# Mutating a minibinder against uridylate kinase

A phenylalanine, set beside a tyrosine in a loop, is the most distinctive residue of the site examined on uridylate kinase from *Lactobacillus helveticus*.

Target sequence: MSQVKYKRIILKISGEALAGDKGNGINPTVIGHLAKEIKSVYDLCVGIGIVCGGGNMWRGETGAKLGMERAQADYMGMLATIMNGLALQDGLEKVGVPTRMQTSIEMRQIAEPYIRRRALRHLEKGRVVIFGGGTGNPYFSTDTTAALRAAEIGADVILMAKNGVDGVYSADPKTDPTATKFTELTQLDLISKNLKVMDRTASSLSMDTEIPLIVFNVNTPGNIKKVVVGENIGTVIRGDK

Starting minibinder: RLPLRERLGLALEAGDVDELRRLVAEYRRRRAEPGPPDEDSPDEQAEAMLARAAERVVRRAEQ

Predicted complex (target, then binder):
């Protein structure tokens, strides 16, 4: 049995990772692949909380083009994360991973409300927990949600599962051939080097909790498991101390 | 005008250190005021989290 480095994780999955080659919506093949990847980690007895982004279903750019109030656009984004969470829950249950969805916007016909102690109970009972609806408040990103939930459930690490991105680079590798991938960074490094990995609220919360983040490419099969067992396949971001 | 919680969120998104400094001062004044007992509301918890993030951004800008 492989020795896991992290016993409890928050897995943050970008909404774009769920879209597949179409670039929007939810790709059922991608859901199935991701569910199998998550199962491989679940089978190692790792506690798993999941936060999904919503960008595959709703983009803030669309709201801005419509002249939509920011709070209203953010609520649509929260609903998008709930749709993604339900799709992933279905995929996980189909591969035998018992899963519970909790939402920060009350939708009792389809999910339980987010209650920290109940989330902990689910994890103790060997259930994966999916956190939908962000924080329930406008002006927070899903990265902030991931950091908050990680602190609340006592996660050892936040896994930032990116679509097509395998780490944090010194410059954009698509336009700068001198760009190099960082193996490790601090949260202070992100600010001082102006590296746009996550918003300032999420970064600040991650610094306060001192829970490390790992940025990696979720599209490569086996990468979630590799990170959980301690392989260096992305960028590790730690607190400033 | 917007609640303090939302103004903090916008200023954090913009990285506006001067505005964050003003908003942190406003948050501290409101906590220091005598008034009804503190409530464990989700809005107050969100505001406290954003104020804490703002304090860190301001502190780092002064280093």
């Amino acid at each position: 049995m492989s020795q896991v480095k992290y016993k409890r994780i928050i897995l943050k999955i970008s909404g774009e990772a769920l879209a597949g080659d179409k670039g929007n919506g939810i790709n059922p093949t991608v859901i199935g692949h991701l569910a199998k990847e998550i199962k491989s980690v679940y089978d190692l007895c790792v506690g798993i909380g999941i936060v999904c982004g919503g960008g595959n279903m709703w983009r803030g750019e669309t709201g801005a083009k419509l002249g939509m109030e920011r709070a209203q656009a953010d609520y649509m984004g929260m609903l998008a994360t709930i749709m993604n969470g339900l799709a992933l829950q279905d995929g996980l249950e189909k591969v035998g991973v018992p899963t519970r969805m909790q939402t920060s916007i009350e939708m009792r016909q389809i999910a339980e409300p987010y209650i920290r102690r109940r989330a902990l109970r689910h994890l103790e009972k060997g259930r994966v927990v999916i956190f939908g609806g962000g924080t329930g408040n406008p002006y927070f990103s899903t990265d902030t949600t991931a950091a908050l939930r990680a602190a609340e459930i006592g996660a050892d690490v936040i896994l930032m599962a990116k679509n097509g991105v395998d780490g944090v680079y010194s410059a954009d590798p698509k336009t700068d051939p001198t760009a190099t991938k960082f193996t490790e960074l601090t949260q202070l490094d992100l600010i001082s080097k102006n590296l746009k990995v996550m918003d300032r609220t999420a970064s600040s919360l991650s610094m306060d909790t001192e829970i490390p983040l790992i940025v990696f490419n979720v599209n490569t099969p086996g990468n979630i498991k590799k990170v959980v067992v301690g392989e260096n396949i992305g960028t590790v971001i730690r607190g400033d101390k | 005008r917007l609640p303090l919680r939302e103004r903090l969120g916008l200023a954090l998104e913009a990285g506006d250190v001067d505005e964050l400094r003003r908003l942190v001062a406003e948050y501290r004044r409101r906590r220091a005021e005598p008034g009804p007992p503190d409530e464990d509301s989700p809005d107050e918890q969100a505001e406290a989290m954003l104020a804490r993030a703002a304090e860190r951004v301001v502190r780092r800008a002064e280093q």

All structures were modelled, and each reported effect reflects a computed rating of the interface, not a measurement. Each step mutated the reference, meaning the best design up to that point. Below, residues numbered up to 63 are the binder's, and all higher numbers are the target's.

## Step 1

The combination p.Leu10Tyr + p.Ala46Met + p.Leu50Trp + p.Arg60Phe scored below the starting design. It put large, mostly aromatic side chains on helices 1 and 3. Neither design could be placed reliably on the target, so no contact explained the decline. The start remained the reference.

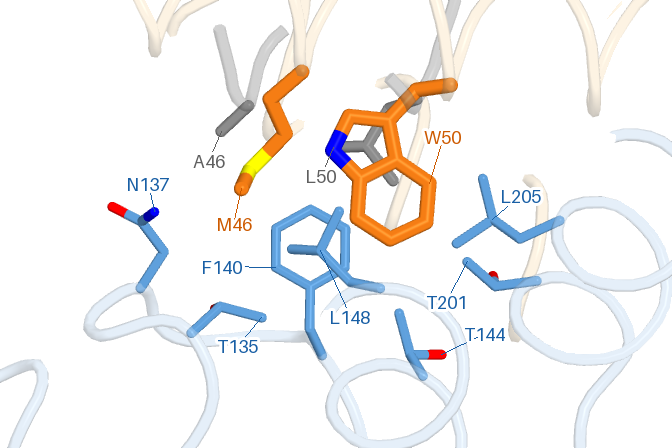
Binder p.Leu50Trp + p.Ala46Met, with old side chains in gray, new ones in orange, and target residues including Phe140, Leu148 and Leu205 in blue. Only one of the repeated predictions is pictured each time, with dashes for its possible hydrogen bonds; the description keeps to bonds found in a majority of the models.

## Step 2

With p.Arg5Lys + p.Leu10Glu + p.Gly15Gln, predicted affinity was essentially unchanged. Helix 1 exchanged one basic residue for another and gained an acid, while the following loop lost a flexible glycine. The binding mode stayed uncertain, and the mutations were dropped.

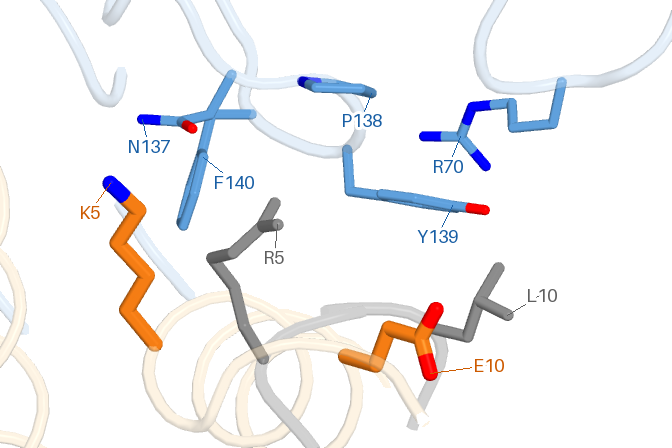
Binder p.Arg5Lys + p.Leu10Glu, drawn with target Asn137, Tyr139 and Phe140.

## Step 3

The set p.Gly9Leu + p.Glu33Arg + p.Glu39Asp + p.Met49Phe was computed to be unfavorable. It added hydrophobic bulk to helices 1 and 3, reversed a charge on helix 2 and shortened a loop acid. Without a dependable complex, the cause could not be traced, and the start was retained.

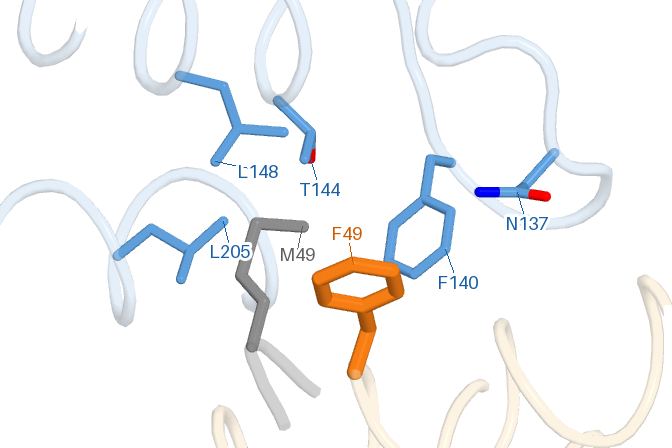
Binder p.Met49Phe, drawn with target Phe140, Leu148 and Leu205.

## Step 4

After p.Leu10Trp + p.Ala14Trp + p.Arg56Tyr, predicted affinity was lower. New aromatic rings on helices 1 and 3 still left the binder without a well-defined position, so there were no contacts to interpret. None was kept.

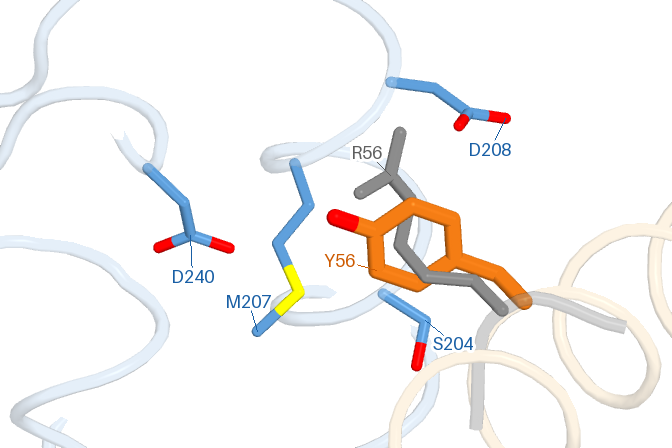
Binder p.Arg56Tyr, drawn with target Ser204, Met207 and Asp208.

## Step 5

The design carrying p.Gly9Tyr + p.Glu13Gln + p.Ala46Thr + p.Met49Leu scored far above the start and became the reference. A well-defined complex appeared for the first time.

On helix 1, Tyr9 lay against target Tyr139, Phe140, Thr144 and Thr201. It hydrogen-bonded to Asp199 and the backbone of Tyr139 and Ser141, while its own backbone bonded to Thr201. One turn along, Gln13 rested on target Asp199 and bonded to the backbone of Arg200 and Thr201. On helix 3, Thr46 met target Phe140 and Leu148, and Leu49 covered Leu148, Ala151 and Glu152.

Modest side chains plausibly suited the hydrophobic patch around Leu148, with hydrogen bonds orienting helix 1 beside it. Because the mutations arrived together, none could be credited alone.

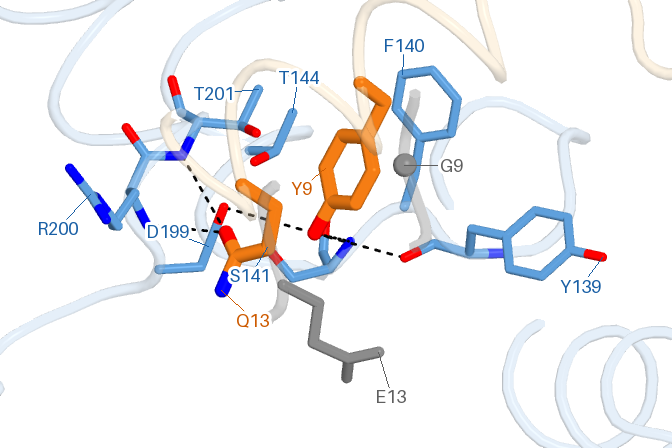
Binder p.Gly9Tyr + p.Glu13Gln, drawn with target Tyr139, Phe140, Asp199 and Thr201.

## Step 6

For p.Leu12Tyr + p.Thr46Asn + p.Leu49Val + p.Arg52Gln, predicted affinity was far lower, and the binder's placement became uncertain again. In the reference, Leu12 touched target Thr201, Thr46 and Leu49 shared Leu148, and Arg52 formed a salt bridge with Asp208. Enlarging the first, making the second more polar, shortening the third and neutralizing the last may have disturbed both helices at once. The set was discarded.

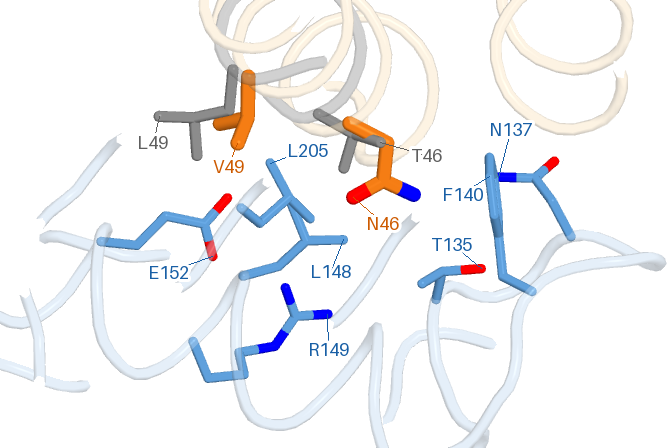
Binder p.Thr46Asn + p.Leu49Val, drawn with target Phe140, Leu148 and Glu152.

## Step 7

Together, p.Pro34Glu + p.Asp43Asn + p.Gln45Ser were computed to be favorable and were carried forward. Early in helix 3, Gln45 had leaned on target Arg116, whereas the shorter Ser45 hydrogen-bonded to Glu152. Asn43 kept the aspartate's bond to target Asn137 without its charge. Position 34, on helix 2, made no lasting contact in either form.

Elsewhere, Glu6 reached target Asn137, and the loop residue Asp40 gained a salt bridge with Arg116 and contact with Arg117. Better seating of this acidic loop against the target's arginines may have contributed.

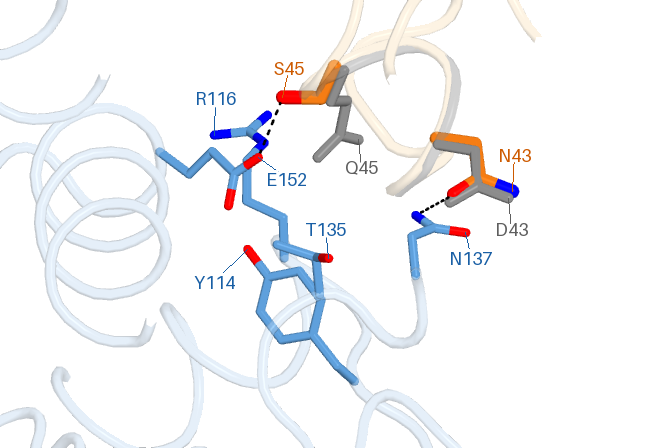
Binder p.Gln45Ser + p.Asp43Asn, drawn with target Arg116, Asn137 and Glu152.

## Step 8

The variant p.Arg5Ile + p.Glu6Gln + p.Leu20Met scored about level with the reference and was not adopted. On helix 1, Ile5 gave up arginine's hydrogen bond to target Asn137 but reached Phe140, and Gln6 shifted from Asn137 to Tyr139. Position 20 stayed off the interface. Asp40 lost its salt bridges while Glu39 gained one with target Arg116, so gains and losses may have cancelled.

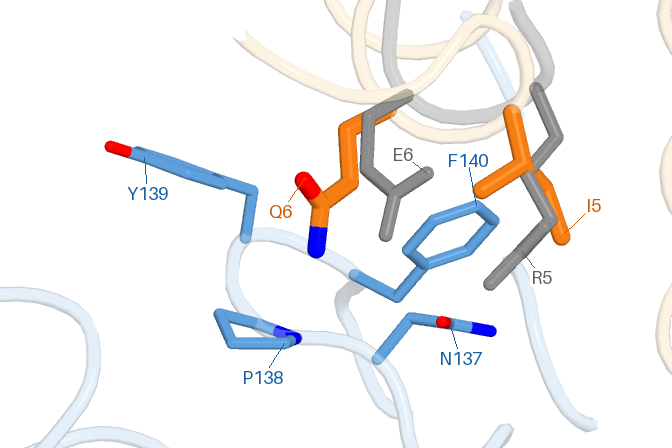
Binder p.Glu6Gln + p.Arg5Ile, drawn with target Asn137, Tyr139 and Phe140.

## Step 9

Introducing p.Leu12Tyr + p.Arg52Tyr + p.Arg60Gln was computed to be strongly unfavorable. Tyr12 touched more of the target than leucine had, adding Arg200 and a hydrogen bond to Ser204. However, the backbones of Tyr9 and Gln13 lost their bonds to target Thr201, suggesting that the larger ring displaced helix 1. Tyr52 stayed against Asp208 but could not form the salt bridge, and Gln60 gave up only marginal contacts. The reference stood.

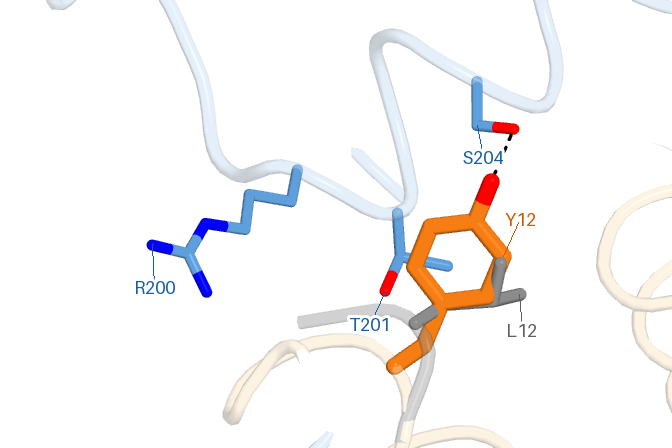
Binder p.Leu12Tyr, drawn with target Arg200, Thr201 and Ser204.

## Step 10

With p.Arg5Ile + p.Glu44Gln + p.Glu55Ala, predicted affinity was slightly higher, and this design became the reference. Ile5 again traded a hydrogen bond to target Asn137 for nonpolar contact with Phe140. Positions 44 and 55 on helix 3 lost their negative charges but had no persistent target contact before or after. Since Ile5 had also appeared in the neutral step 8, the contacts did not clearly explain this small gain.

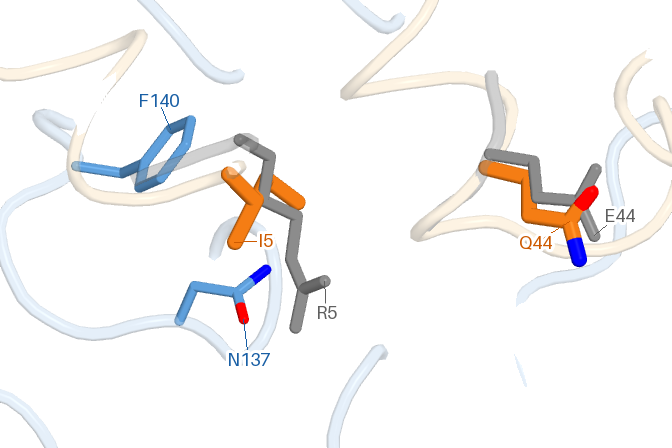
Binder p.Arg5Ile + p.Glu44Gln, drawn with target Asn137 and Phe140.

## Step 11

The mutations p.Glu6Gln + p.Leu20Ala + p.Ser45Met + p.Thr46Glu were computed to be roughly neutral and were not kept. Glu46 left target Phe140, stayed on Leu148 and formed a salt bridge with Arg149, perhaps offset by its nearness to the acidic Glu152. Met45 lost serine's hydrogen bond to Glu152, Gln6 only grazed the target's aromatic loop, and Ala20 remained outside the interface.

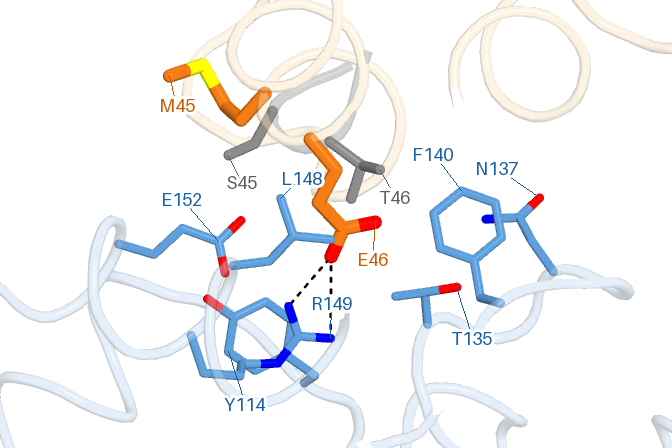
Binder p.Thr46Glu + p.Ser45Met, drawn with target Leu148, Arg149 and Glu152.

## Step 12

The design with p.Leu2Phe + p.Tyr9Phe + p.Asp40Trp scored far below the reference and was set aside. Phe9 preserved the ring's packing but, lacking a hydroxyl, lost the bonds to target Asp199 and the Tyr139 backbone. Trp40 spread over target Ile115, Arg116 and Arg117 at the cost of a salt bridge, while Phe2 touched Tyr139 as leucine had. A purely nonpolar ring beside polar groups, or the lost charge pair, could have been costly, but the step did not separate them.

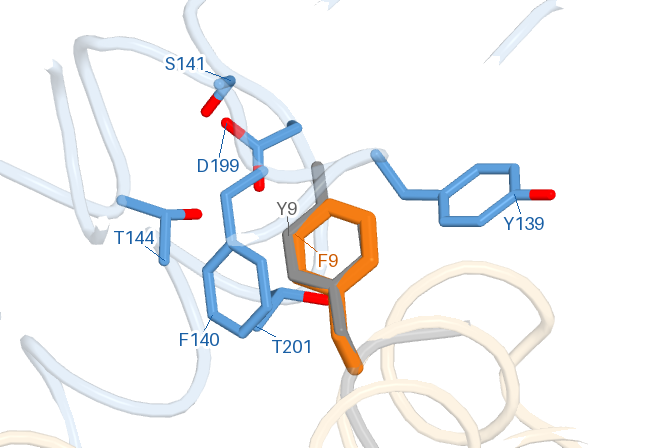
Binder p.Tyr9Phe, drawn with target Tyr139, Phe140 and Asp199.

## Step 13

Following p.Leu10Tyr + p.Ser45Arg + p.Thr46Tyr, predicted affinity was lower. Arg45 paired with target Glu152 but also approached the like-charged Arg116. Tyr46 left Phe140, reached Tyr114 and Thr135, and hydrogen-bonded to Arg149. Tyr10 kept leucine's contact with target Tyr139, which Leu2 lost. Crowding and repulsion early in helix 3 may have outweighed the new contacts, and the reference was retained.

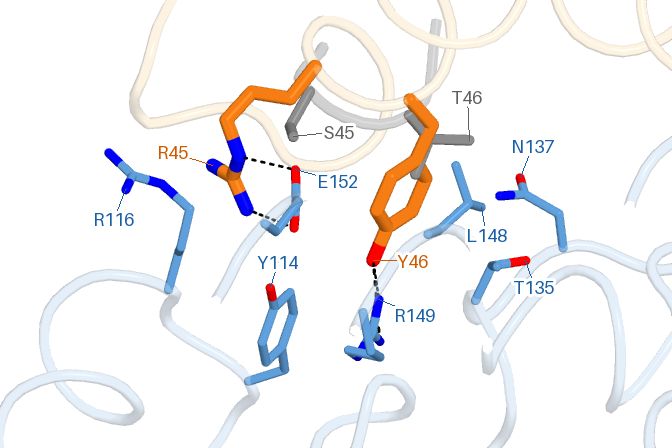
Binder p.Thr46Tyr + p.Ser45Arg, drawn with target Tyr114, Arg116, Arg149 and Glu152.

## Step 14

Combining p.Ile5Arg + p.Glu6Gln + p.Tyr9Gly + p.Gln13Glu left predicted affinity about the same. Gly9 lost all of tyrosine's side-chain contacts, keeping only the backbone bond to target Thr201. Glu13, although close to the acidic Asp199, made additional hydrogen bonds with Arg200 and Thr201. Arg5 and Gln6 bonded to target Asn137, and Arg56 gained a salt bridge with Asp208. These polar contacts may have compensated for the missing ring. The reference did not change.

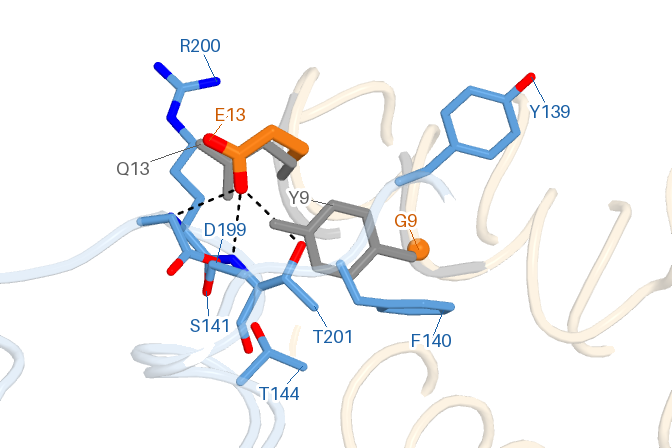
Binder p.Gln13Glu + p.Tyr9Gly, drawn with target Asp199, Arg200 and Thr201.

## Step 15

The set p.Ile5Asn + p.Asp40Gln + p.Leu50Ile + p.Arg52Ser scored slightly below the reference and was dropped. Gln40 and Ser52 replaced the salt bridges to target Arg117 and Asp208 with hydrogen bonds, to the backbone in the case of Arg117. Ile50 preserved leucine's packing against Phe140 and Leu205, and Asn5 kept Phe140 but left Asn137. The small cost suggested that neither salt bridge was indispensable when a polar contact remained.

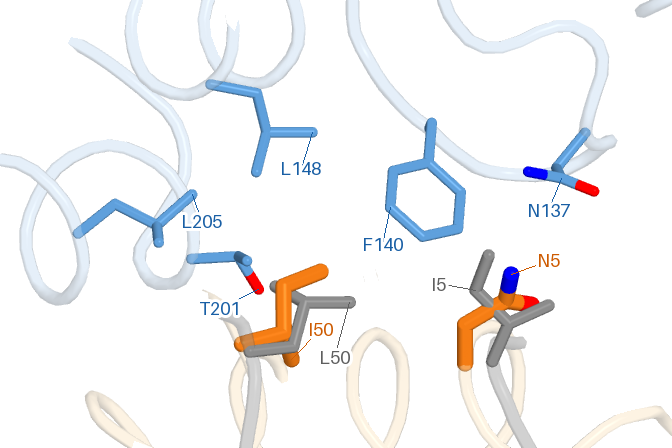
Binder p.Leu50Ile + p.Ile5Asn, drawn with target Asn137, Phe140 and Leu205.

## Step 16

As a group, p.Leu12Asn + p.Thr46Phe + p.Arg52His + p.Ala53Asn were computed to be highly unfavorable. Leu12 and Ala53 had offered nonpolar surfaces to target Thr201, Ser204 and Leu205. The asparagines formed new hydrogen bonds in this region, which perhaps failed to repay the cost of stripping water from their amides. His52 only brushed target Asp208, and Phe46 added contact with Thr135, while Ile5 lost both Asn137 and Phe140. Nothing was carried forward.

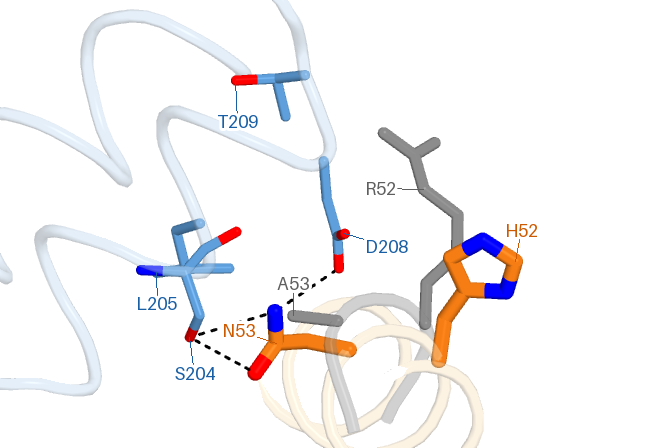
Binder p.Ala53Asn + p.Arg52His, drawn with target Ser204, Leu205 and Asp208.

## Step 17

With p.Glu6Gln + p.Ser45Met + p.Thr46Ala, the design scored on a par with the reference, which stayed in place. Ala46 held target Leu148 but no longer reached Phe140, and Met45 lost the hydrogen bond to Glu152. Gln6 bonded to target Asn137 and Glu39 paired with Arg117, possibly balancing those losses.

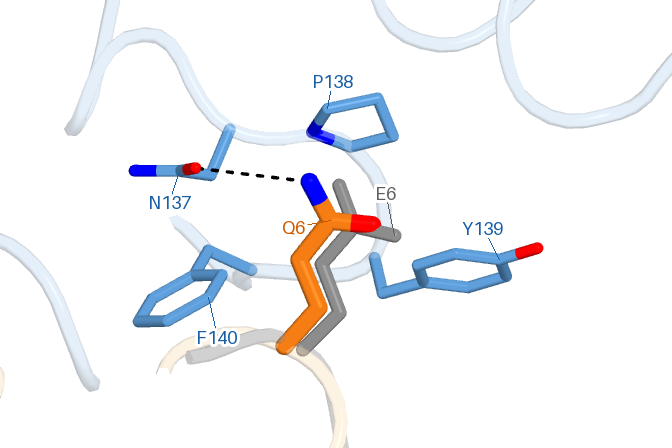
Binder p.Glu6Gln, drawn with target Asn137, Pro138 and Tyr139.

## Step 18

For p.Tyr9Gly + p.Gln13Glu + p.Thr46Ala, predicted affinity hardly moved, and the mutations were not adopted. Gly9 made only faint contact with target Phe140 and Thr201, and Ala46 retained just Leu148. As in step 14, Glu13 extended its hydrogen bonding with target Arg200 and Thr201, and Arg56 paired with Asp208. This again suggested compensation, although Gly9 was never tested alongside Gln13.

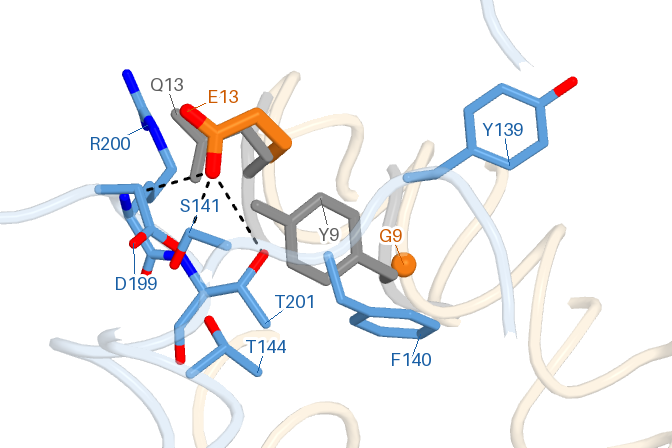
Binder p.Gln13Glu + p.Tyr9Gly, drawn with target Phe140, Arg200 and Thr201.

## The final design

The step 10 design was the best overall, scoring far above the start with a confidently modelled interface. It carried p.Arg5Ile + p.Gly9Tyr + p.Glu13Gln + p.Pro34Glu + p.Asp43Asn + p.Glu44Gln + p.Gln45Ser + p.Ala46Thr + p.Met49Leu + p.Glu55Ala.

Final sequence: RLPLIERLYLALQAGDVDELRRLVAEYRRRRAEEGPPDEDSPNQSTEALLARAAARVVRRAEQ

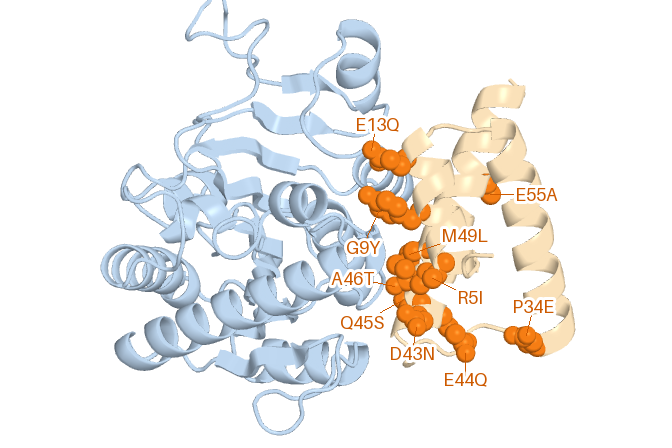
The whole final complex, with the target in pale blue, the binder in pale orange, and side chains that differ from the start as orange spheres.

## What this target wants from a binder

The predictions favored a helix 1 that spanned the target's Tyr139 and Phe140 loop and its Asp199 to Thr201 segment. Leu2, Ile5, Leu10 and Leu12 supplied aliphatic packing, Tyr9 combined a ring with hydrogen bonds, and Gln13 bonded to the target backbone. Gly9 with Glu13 was a comparable alternative in the later designs.

On helix 3, they favored small or aliphatic side chains at positions 46, 49, 50 and 53, over target Phe140, Leu148 and Leu205. Polar partners lined the edges: Asn43 for target Asn137, Ser45 for Glu152, Arg52 for Asp208, and the loop acids Glu39 and Asp40 for Arg116 and Arg117. Positions 5, 6, 45 and 46 tolerated some variation.

The largest predicted losses came when Leu12 and Arg52 were replaced together, or when Phe9 arrived with Trp40 and Phe2. Losing Arg52 cost little in a design that kept Leu12, which pointed to the leucine as the one to preserve. Designs with aromatic residues at position 10 or 46 also scored below their references. All of these cautions were inferred from combined mutations, but added bulk and extra contacts repeatedly failed to raise predicted affinity.